Q: The target is ABM domain-containing protein: MIAVIFEVWPADGEKQHYLDIAASLRAGLETIDGFLSVERFQSISNPQKMLSLSFFRDEEAVKAWRNTPPHRTAQSLGRSGVFSDYRLRIAHVMRDYGLQDREEAPADSRVAHPAEGSVSG

The starting minibinder is: SEEEKRELLEMLMKAFKVMLYSFMRRMRKAMEEMSGEERRRAMRKITRQFMLGMEDLMEILMEVLSQ

Backbone model:
Amino acid sequence: MIAVIFEVWPADGEKQHYLDIAASLRAGLETIDGFLSVERFQSISNPQKMLSLSFFRDEEAVKAWRNTPPHRTAQSLGRSGVFSDYRLRIAHVMRDYGLQDREEAPADSRVAHPAEGSVSG
Amino acid sequence: SEEEKRELLEMLMKAFKVMLYSFMRRMRKAMEEMSGEERRRAMRKITRQFMLGMEDLMEILMEVLSQ
């Protein structure tokens, strides 16, 4: 599983334009074989900073997304100076677990904090 | 599909508008806040970035229209 971590600082006065474009990208994302999810966040400490967090099955799915017209359009806008800054990280997800889903939790964490439904039966 | 093509065209139109608005805002700011050679260099950079972005959008538009 691949995480795509996109931090963006829209230029002053451009935040709503970024949000409108980001919303229009969602339909194209949902057509990608291997797209899992996307969500956007606003930084609490810096209201001008946004985060887009998306997950893909593999690098092939990420590459397919990169080559779509919607993504190429977003790149064009960035290159034209619409963003004052951005930073992109592509990461392999080593473990995926939560409060309830404990299968991929580290062994010491699974022993200390077992999932509520994972009692020995 | 025809629906996906229509959505792509709408997205591109919005992108053209955003790019134009950003260009005009940046040029106005340079005219108001800079002078002399500094202003000239800033306006040239802003124009170059705009022209590159417009070229990219036009290329994507032509691809979508030829589908």

A: All structures and binding changes here are computational predictions, not experimental observations.

Q: What does Leu52→Asp do in the binder's second helix, where the leucine has no steady contact with the target?

A: Predicted binding stays about the same, so the starting design remains the running best. The aspartate only grazes target Arg79, probably too little for their opposite charges to matter.

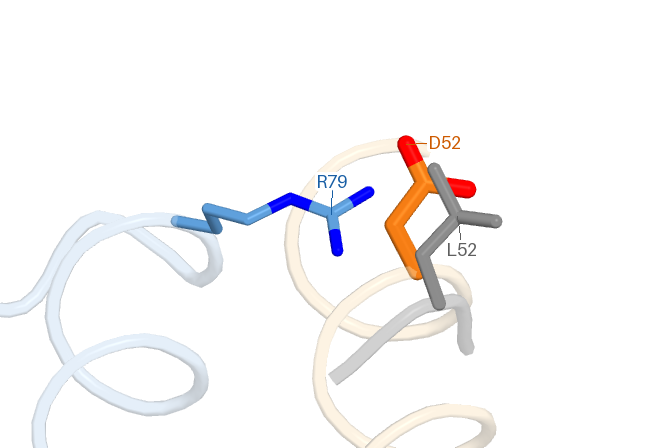
Leu52→Asp beside target Arg79, with the old side chain gray, the new one orange and target residues blue. Only one of the repeated predictions is pictured each time, with dashes for its possible hydrogen bonds; the text follows the consensus of the predictions, so the two can differ.

Q: In the first helix, Met11 rests against target Pro70 and Thr73. What about Met11→Ser?

A: This mutant is predicted to weaken binding. Serine hydrogen-bonds to target Ser24 instead, which apparently cannot replace methionine's long, nonpolar reach to the proline and threonine.

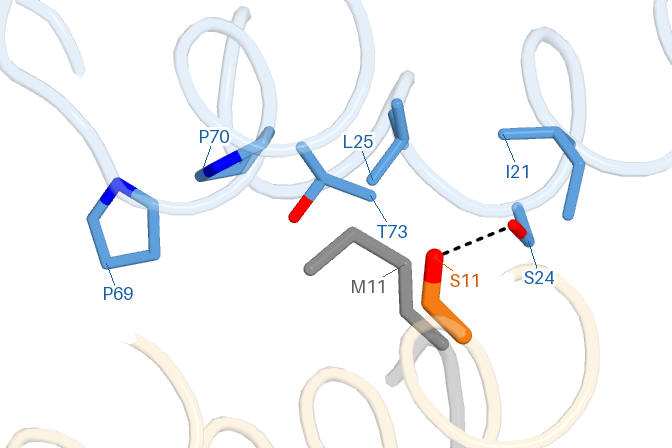
Met11→Ser with target Ser24, Pro70 and Thr73.

Q: Val18 touches target His17, Ile21, Leu77 and Val82, while Leu57 touches target Thr73 and Ser76. How do Val18→Glu and Leu57→Glu fare together?

A: They are predicted to weaken binding greatly, and the binder can no longer be placed with confidence. Burying charges against largely uncharged surfaces is probably costly, though neither change can be singled out.

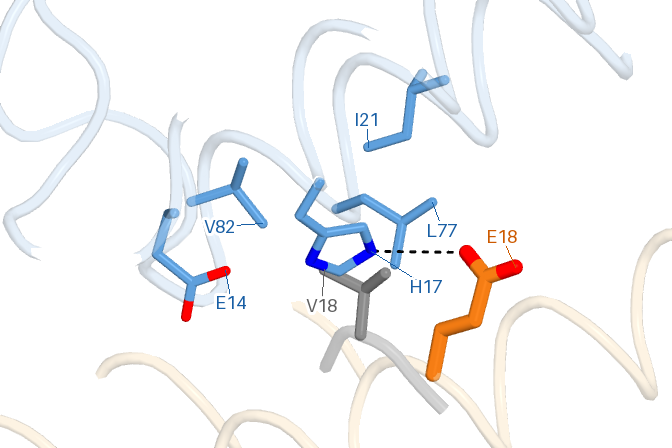
Val18→Glu with target His17, Ile21, Leu77 and Val82.

Q: What if Met11→Ile, at the contact with target Pro70 and Thr73, comes with Ala15→Thr, where alanine meets target Leu77?

A: Weaker binding is predicted. Ile11 keeps Thr73 but trades Pro70 for target Ser24 and Leu25, Thr15 touches Thr73 and Leu77, and several other contacts shift. Both new side chains branch near the backbone and may seat the helix differently, but their effects cannot be separated.

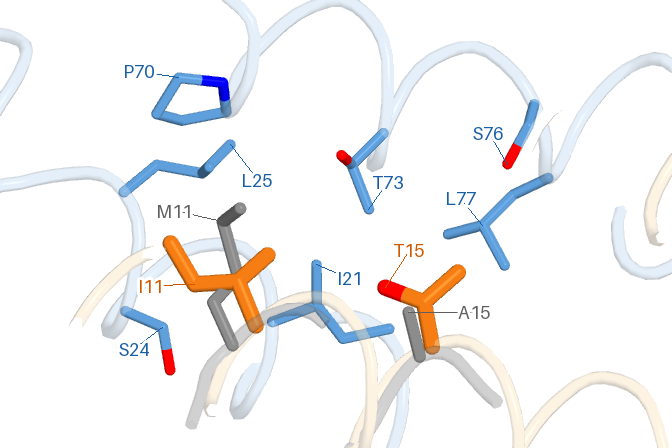
Met11→Ile and Ala15→Thr with target Ser24, Leu25, Pro70, Thr73 and Leu77.

Q: Ile60, in the second helix, lies against target Pro69 and Arg72. What happens with Ile60→Tyr?

A: Binding is predicted to weaken. Tyrosine touches the same pair, but among other shifts, binder Leu8 loses target Pro70 and binder Leu57 loses target Ser76. The bulky ring may nudge the helices out of position.

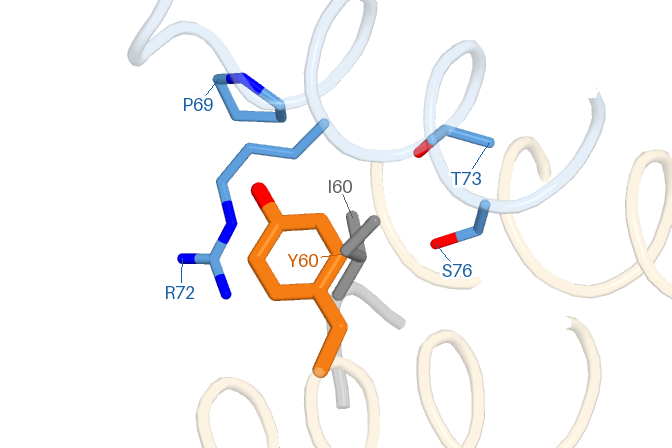
Ile60→Tyr with target Pro69 and Arg72.

Q: And Gln49→Asn, where the same helix meets target Ser80?

A: No real change in binding is predicted. The shorter amide still reaches Ser80, which may be why. Binder Arg26 gains a hydrogen bond to the backbone of target Gly81, without evident benefit.

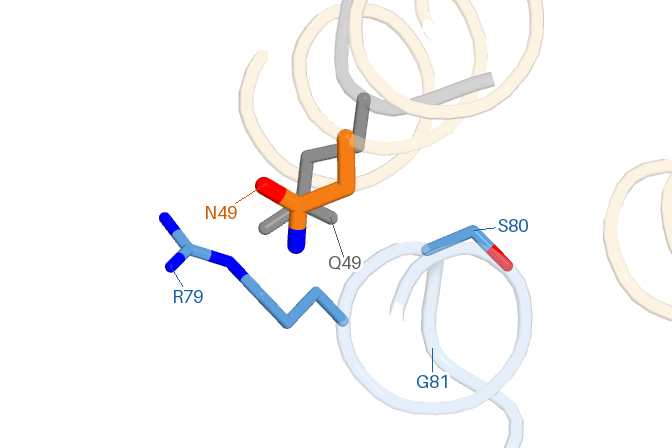
Gln49→Asn with target Arg79, Ser80 and Gly81.

Q: How does Ile60→Thr affect the contact with target Pro69 and Arg72?

A: The change is predicted to weaken binding. Threonine keeps only Pro69, and binder Leu57 again loses target Ser76. Taken with the tyrosine mutant, this suggests that the site suits a medium-sized, nonpolar side chain.

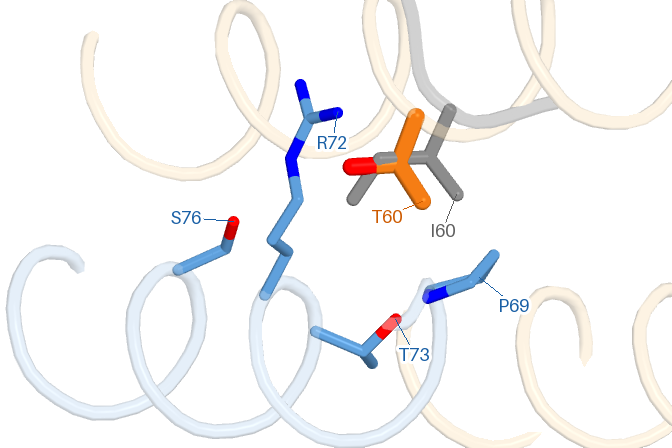
Ile60→Thr with target Pro69, Arg72 and Ser76.

Q: Arg25, in the first helix, just brushes target Asp12, Gly13 and Glu14. What comes of Arg25→Lys?

A: Predicted binding is essentially unchanged, so arginine stays. Lysine forms a salt bridge with Glu14 and a hydrogen bond to the Asp12 backbone. Either positive residue seems to suit this acidic patch.

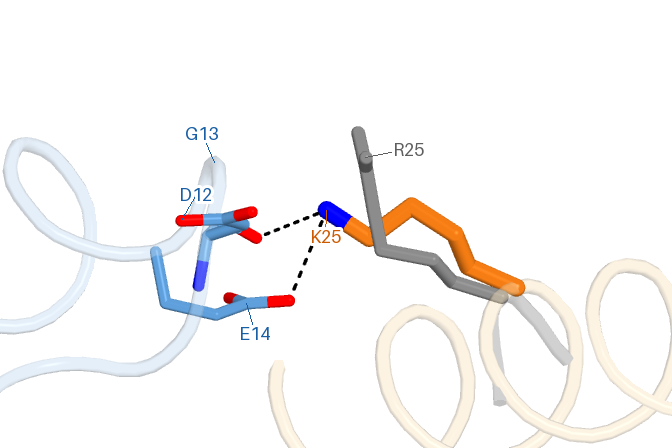
Arg25→Lys with target Asp12, Gly13 and Glu14.

Q: What about Met11→Glu, replacing the methionine on target Pro70 and Thr73?

A: The prediction is that binding weakens. Glutamate leaves both residues and lies against target Ser24. As with serine, a polar group seems a poor substitute for methionine's nonpolar packing.

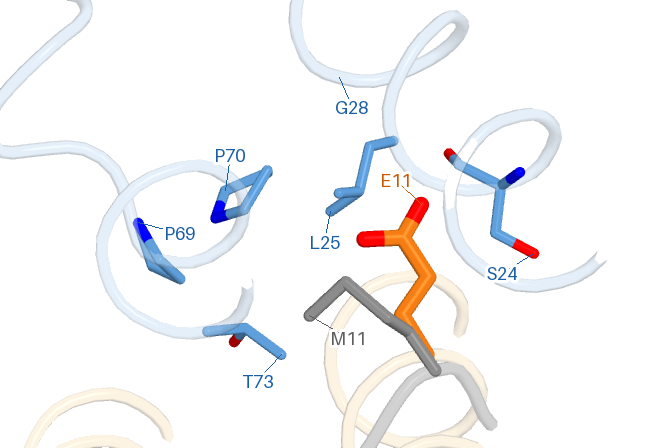
Met11→Glu with target Ser24, Pro70 and Thr73.

Q: Ser22, in the first helix, has only glancing contact with target Glu14, Gly81 and Val82. What does Ser22→Asp do?

A: It leaves predicted binding about level. Aspartate packs against Val82 but sits near the negative Glu14, and binder Leu57 loses target Thr73. The gain and the costs may cancel.

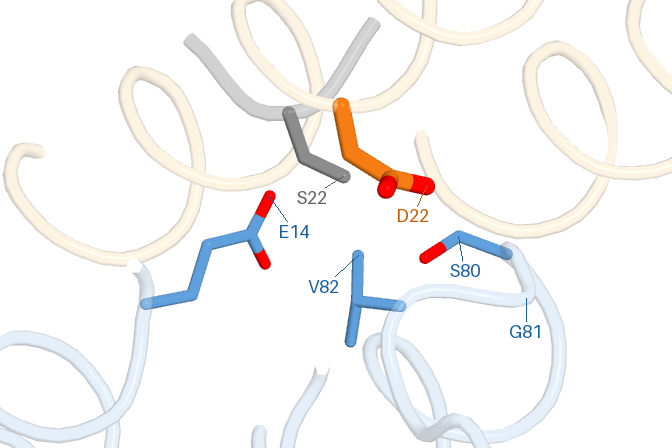
Ser22→Asp with target Glu14, Gly81 and Val82.

Q: In the second helix, Gln49 touches target Ser80 and Glu63 forms a salt bridge with target Arg72. What follows from Gln49→Phe plus Glu63→Asp?

A: Binding is predicted to weaken sharply, with no reliable structure of the complex to read contacts from. The ring might crowd Ser80, or the shorter acid might miss Arg72, but the cause is unresolved.

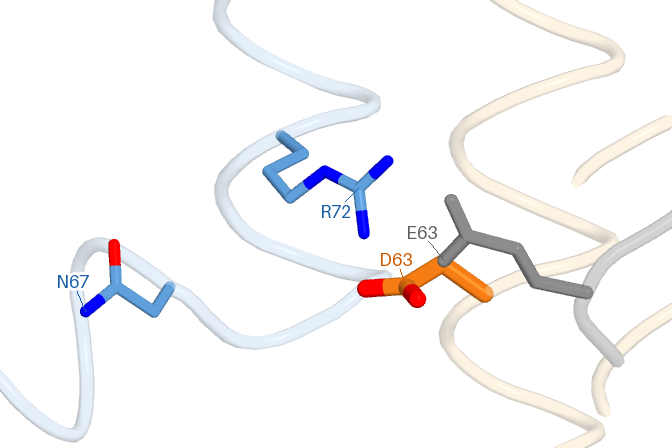
Glu63→Asp, laid onto the earlier design's pose, with target Asn67 and Arg72.

Q: In the first helix, Glu7 has no lasting target contact, while Arg26 hydrogen-bonds to the backbone of target Ser80. How about Glu7→Asp with Arg26→Glu?

A: Together they are predicted to weaken binding. Neither new residue engages the target steadily. Glutamate cannot donate arginine's hydrogen bond, a plausible cause, although this mutant does not isolate it.

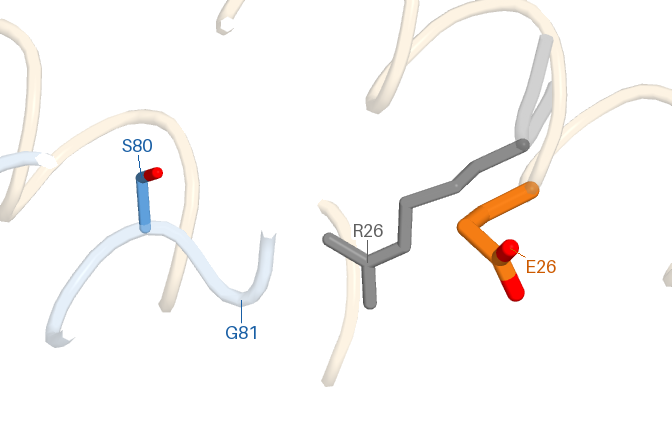
Arg26→Glu with target Ser80 and Gly81.

Q: What does Glu63→Gln do at the salt bridge with target Arg72?

A: Binding is expected to hold steady. Glutamine hydrogen-bonds to Arg72, and binder Glu59 takes up a salt bridge with that arginine, perhaps compensating. The running best is still the starting design.

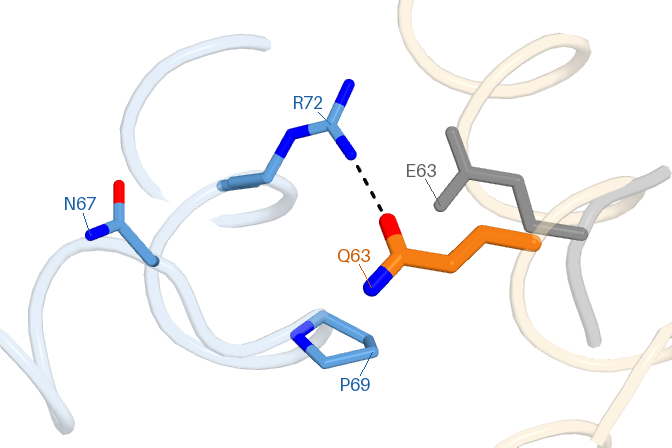
Glu63→Gln with target Pro69 and Arg72.

Q: In the first helix, Met19 lies on target Leu77 and Ser80, and Ser22 skims target Glu14, Gly81 and Val82. What about Met19→Ala with Ser22→Val?

A: This mutant is predicted to strengthen binding and becomes the running best. Val22 packs against Glu14 and Gly81, Ala19 hardly reaches the methionine's partners, and binder Arg26 loses its hydrogen bond to Ser80. Less bulk at one turn and more at the next may seat the helix better, though neither change can be credited alone.

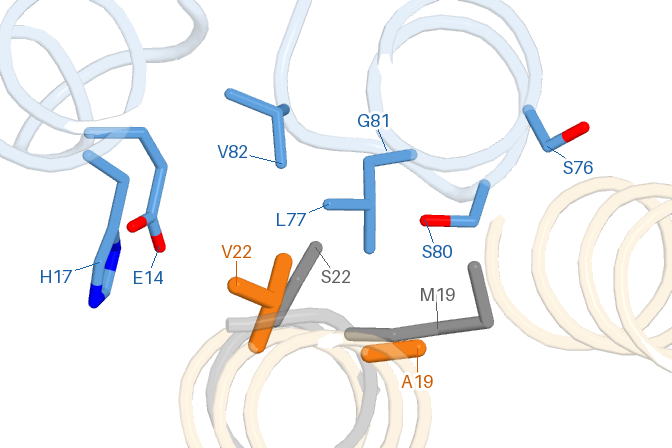
Met19→Ala and Ser22→Val with target Glu14, Leu77, Ser80 and Gly81.

Q: In that design, Val18 touches target His17 and Leu77, and Ile60 touches target Pro69, Arg72 and Thr73. What do Val18→Ile and Ile60→Thr do?

A: The pair is predicted to weaken binding. Ile18 keeps the same partners, whereas Thr60 holds only Pro69. Threonine is the likelier cause, since it weakens predicted binding by itself in the starting design.

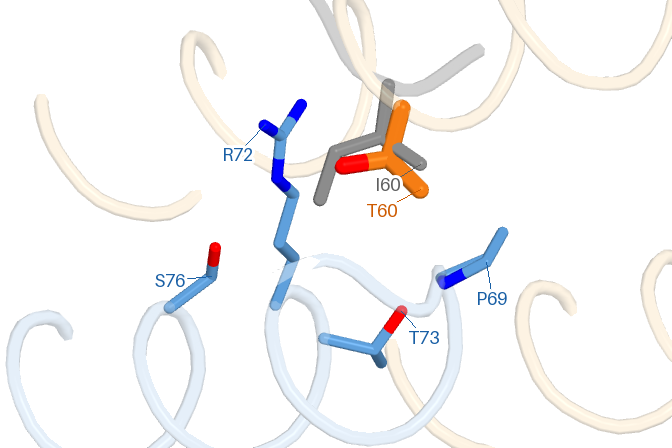
Ile60→Thr with target Pro69, Arg72 and Thr73.

Q: Met11 still rests on target Pro70 and Thr73, and Leu52 grazes target Arg79. How do Met11→Leu and Leu52→Asp fare?

A: Predicted binding weakens. Both new residues keep those contacts, but a salt bridge between binder Lys29 and target Asp12 disappears. The aspartate's neutral result in the starting design casts suspicion on Leu11, though the local contacts do not explain the loss.

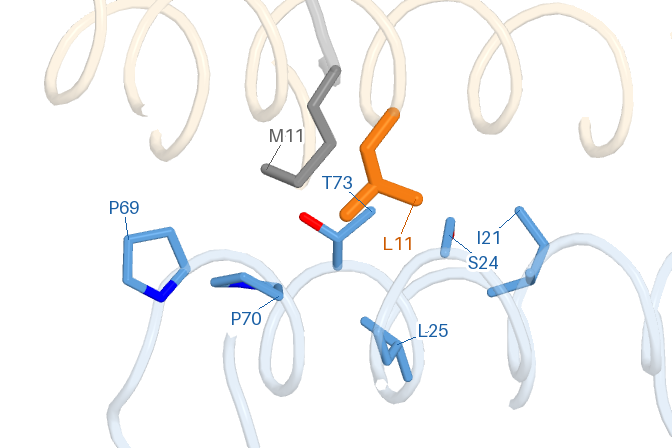
Met11→Leu with target Pro70 and Thr73.

Q: And Val22→Thr, where valine sits against target Glu14 and Gly81?

A: Little difference in binding is predicted, so valine stays. Threonine keeps both contacts, touches target Val82 and hydrogen-bonds to Glu14. The two side chains share a shape, which may matter more here than polarity.

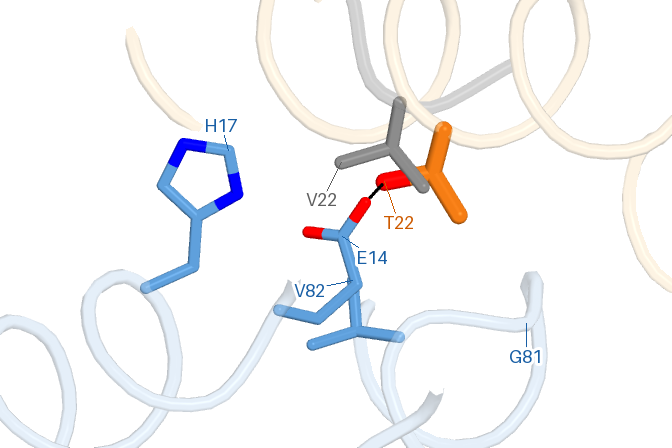
Val22→Thr with target Glu14, Gly81 and Val82.

Q: What happens with Val18→Ala, at the contact with target His17 and Leu77?

A: It is predicted to strengthen binding greatly, making this the running best. Ala18 touches only Leu77. Binder Met11 gains target Pro69, and binder Arg26 gains target Ala11 and a hydrogen bond to the backbone of target Gly81, while binder Leu8, Ala15 and Tyr21 each lose a contact. Alanine is small and favors helices, so it may let the first helix settle into a better position.

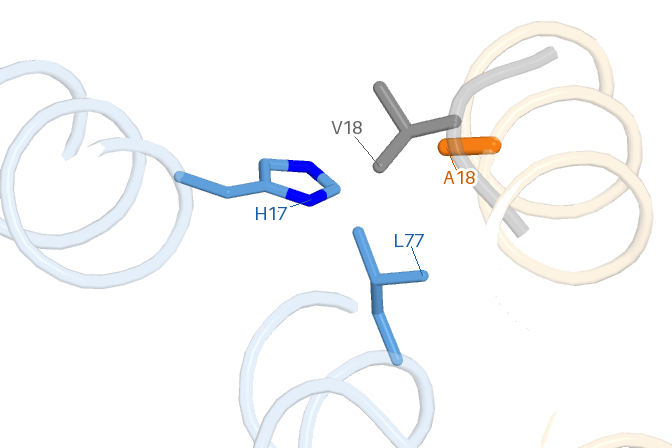
Val18→Ala with target His17 and Leu77.

Q: Arg25 now forms a salt bridge with target Glu14. What does Arg25→Thr do?

A: Binding is predicted to weaken greatly. Threonine makes no steady target contact, and packing shifts along the helix, with binder Ala18 losing target Leu77 and binder Val22 losing target Gly81. The long, positive side chain probably anchors this stretch.

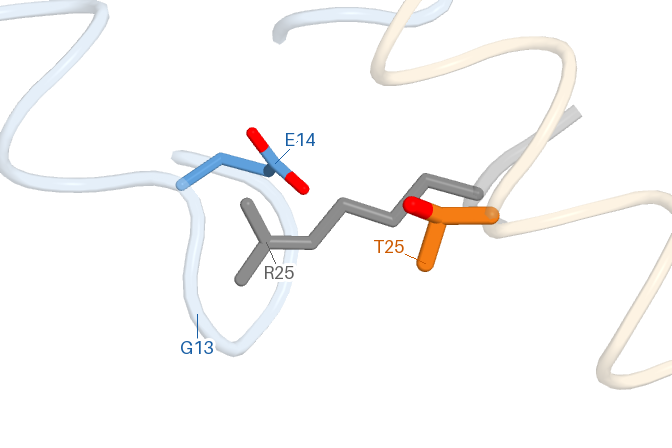
Arg25→Thr with target Gly13 and Glu14.

Q: Which design is best overall?

A: The one carrying Val18→Ala, Met19→Ala and Ser22→Val, which has a confidently modelled interface and is predicted to bind far more strongly than the start: SEEEKRELLEMLMKAFKAALYVFMRRMRKAMEEMSGEERRRAMRKITRQFMLGMEDLMEILMEVLSQ

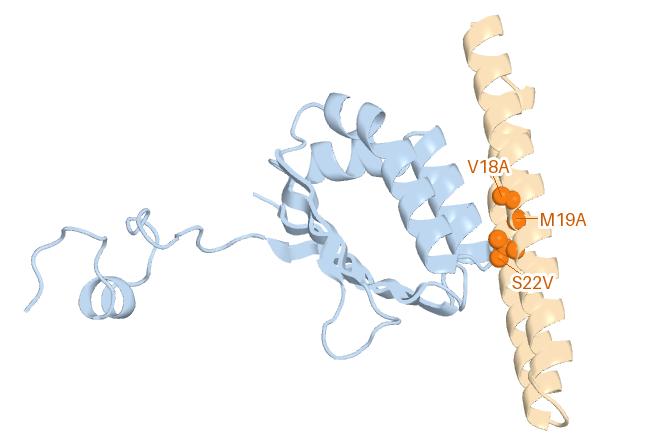
The final complex, with the target pale blue, the binder pale orange and side chains that differ from the start as orange spheres.

Q: What does this target want from a binder?

A: On the first helix, the predictions favor methionine at 11 against target Pro69, Pro70 and Thr73, and a small alanine at 18 against target Leu77. They also favor alanine at 19 paired with valine or threonine at 22. A long, positive residue at 25 suits target Glu14, while binder Arg26 reaches the backbone of target Gly81 and binder Lys29 pairs with target Asp12.

On the second helix, they favor nonpolar Leu57 and Ile60 against the target helix bearing Arg72, Thr73 and Ser76. Binder Asp56 and Glu63 pair with target Arg79 and Arg72, though glutamine at 63 serves about as well in the starting design.

The predictions argue against polar residues at 11, tyrosine or threonine at 60, and a short, neutral residue at 25. Evidence from paired changes alone also counts against glutamate at 18, 26 or 57, and against phenylalanine at 49 combined with aspartate at 63.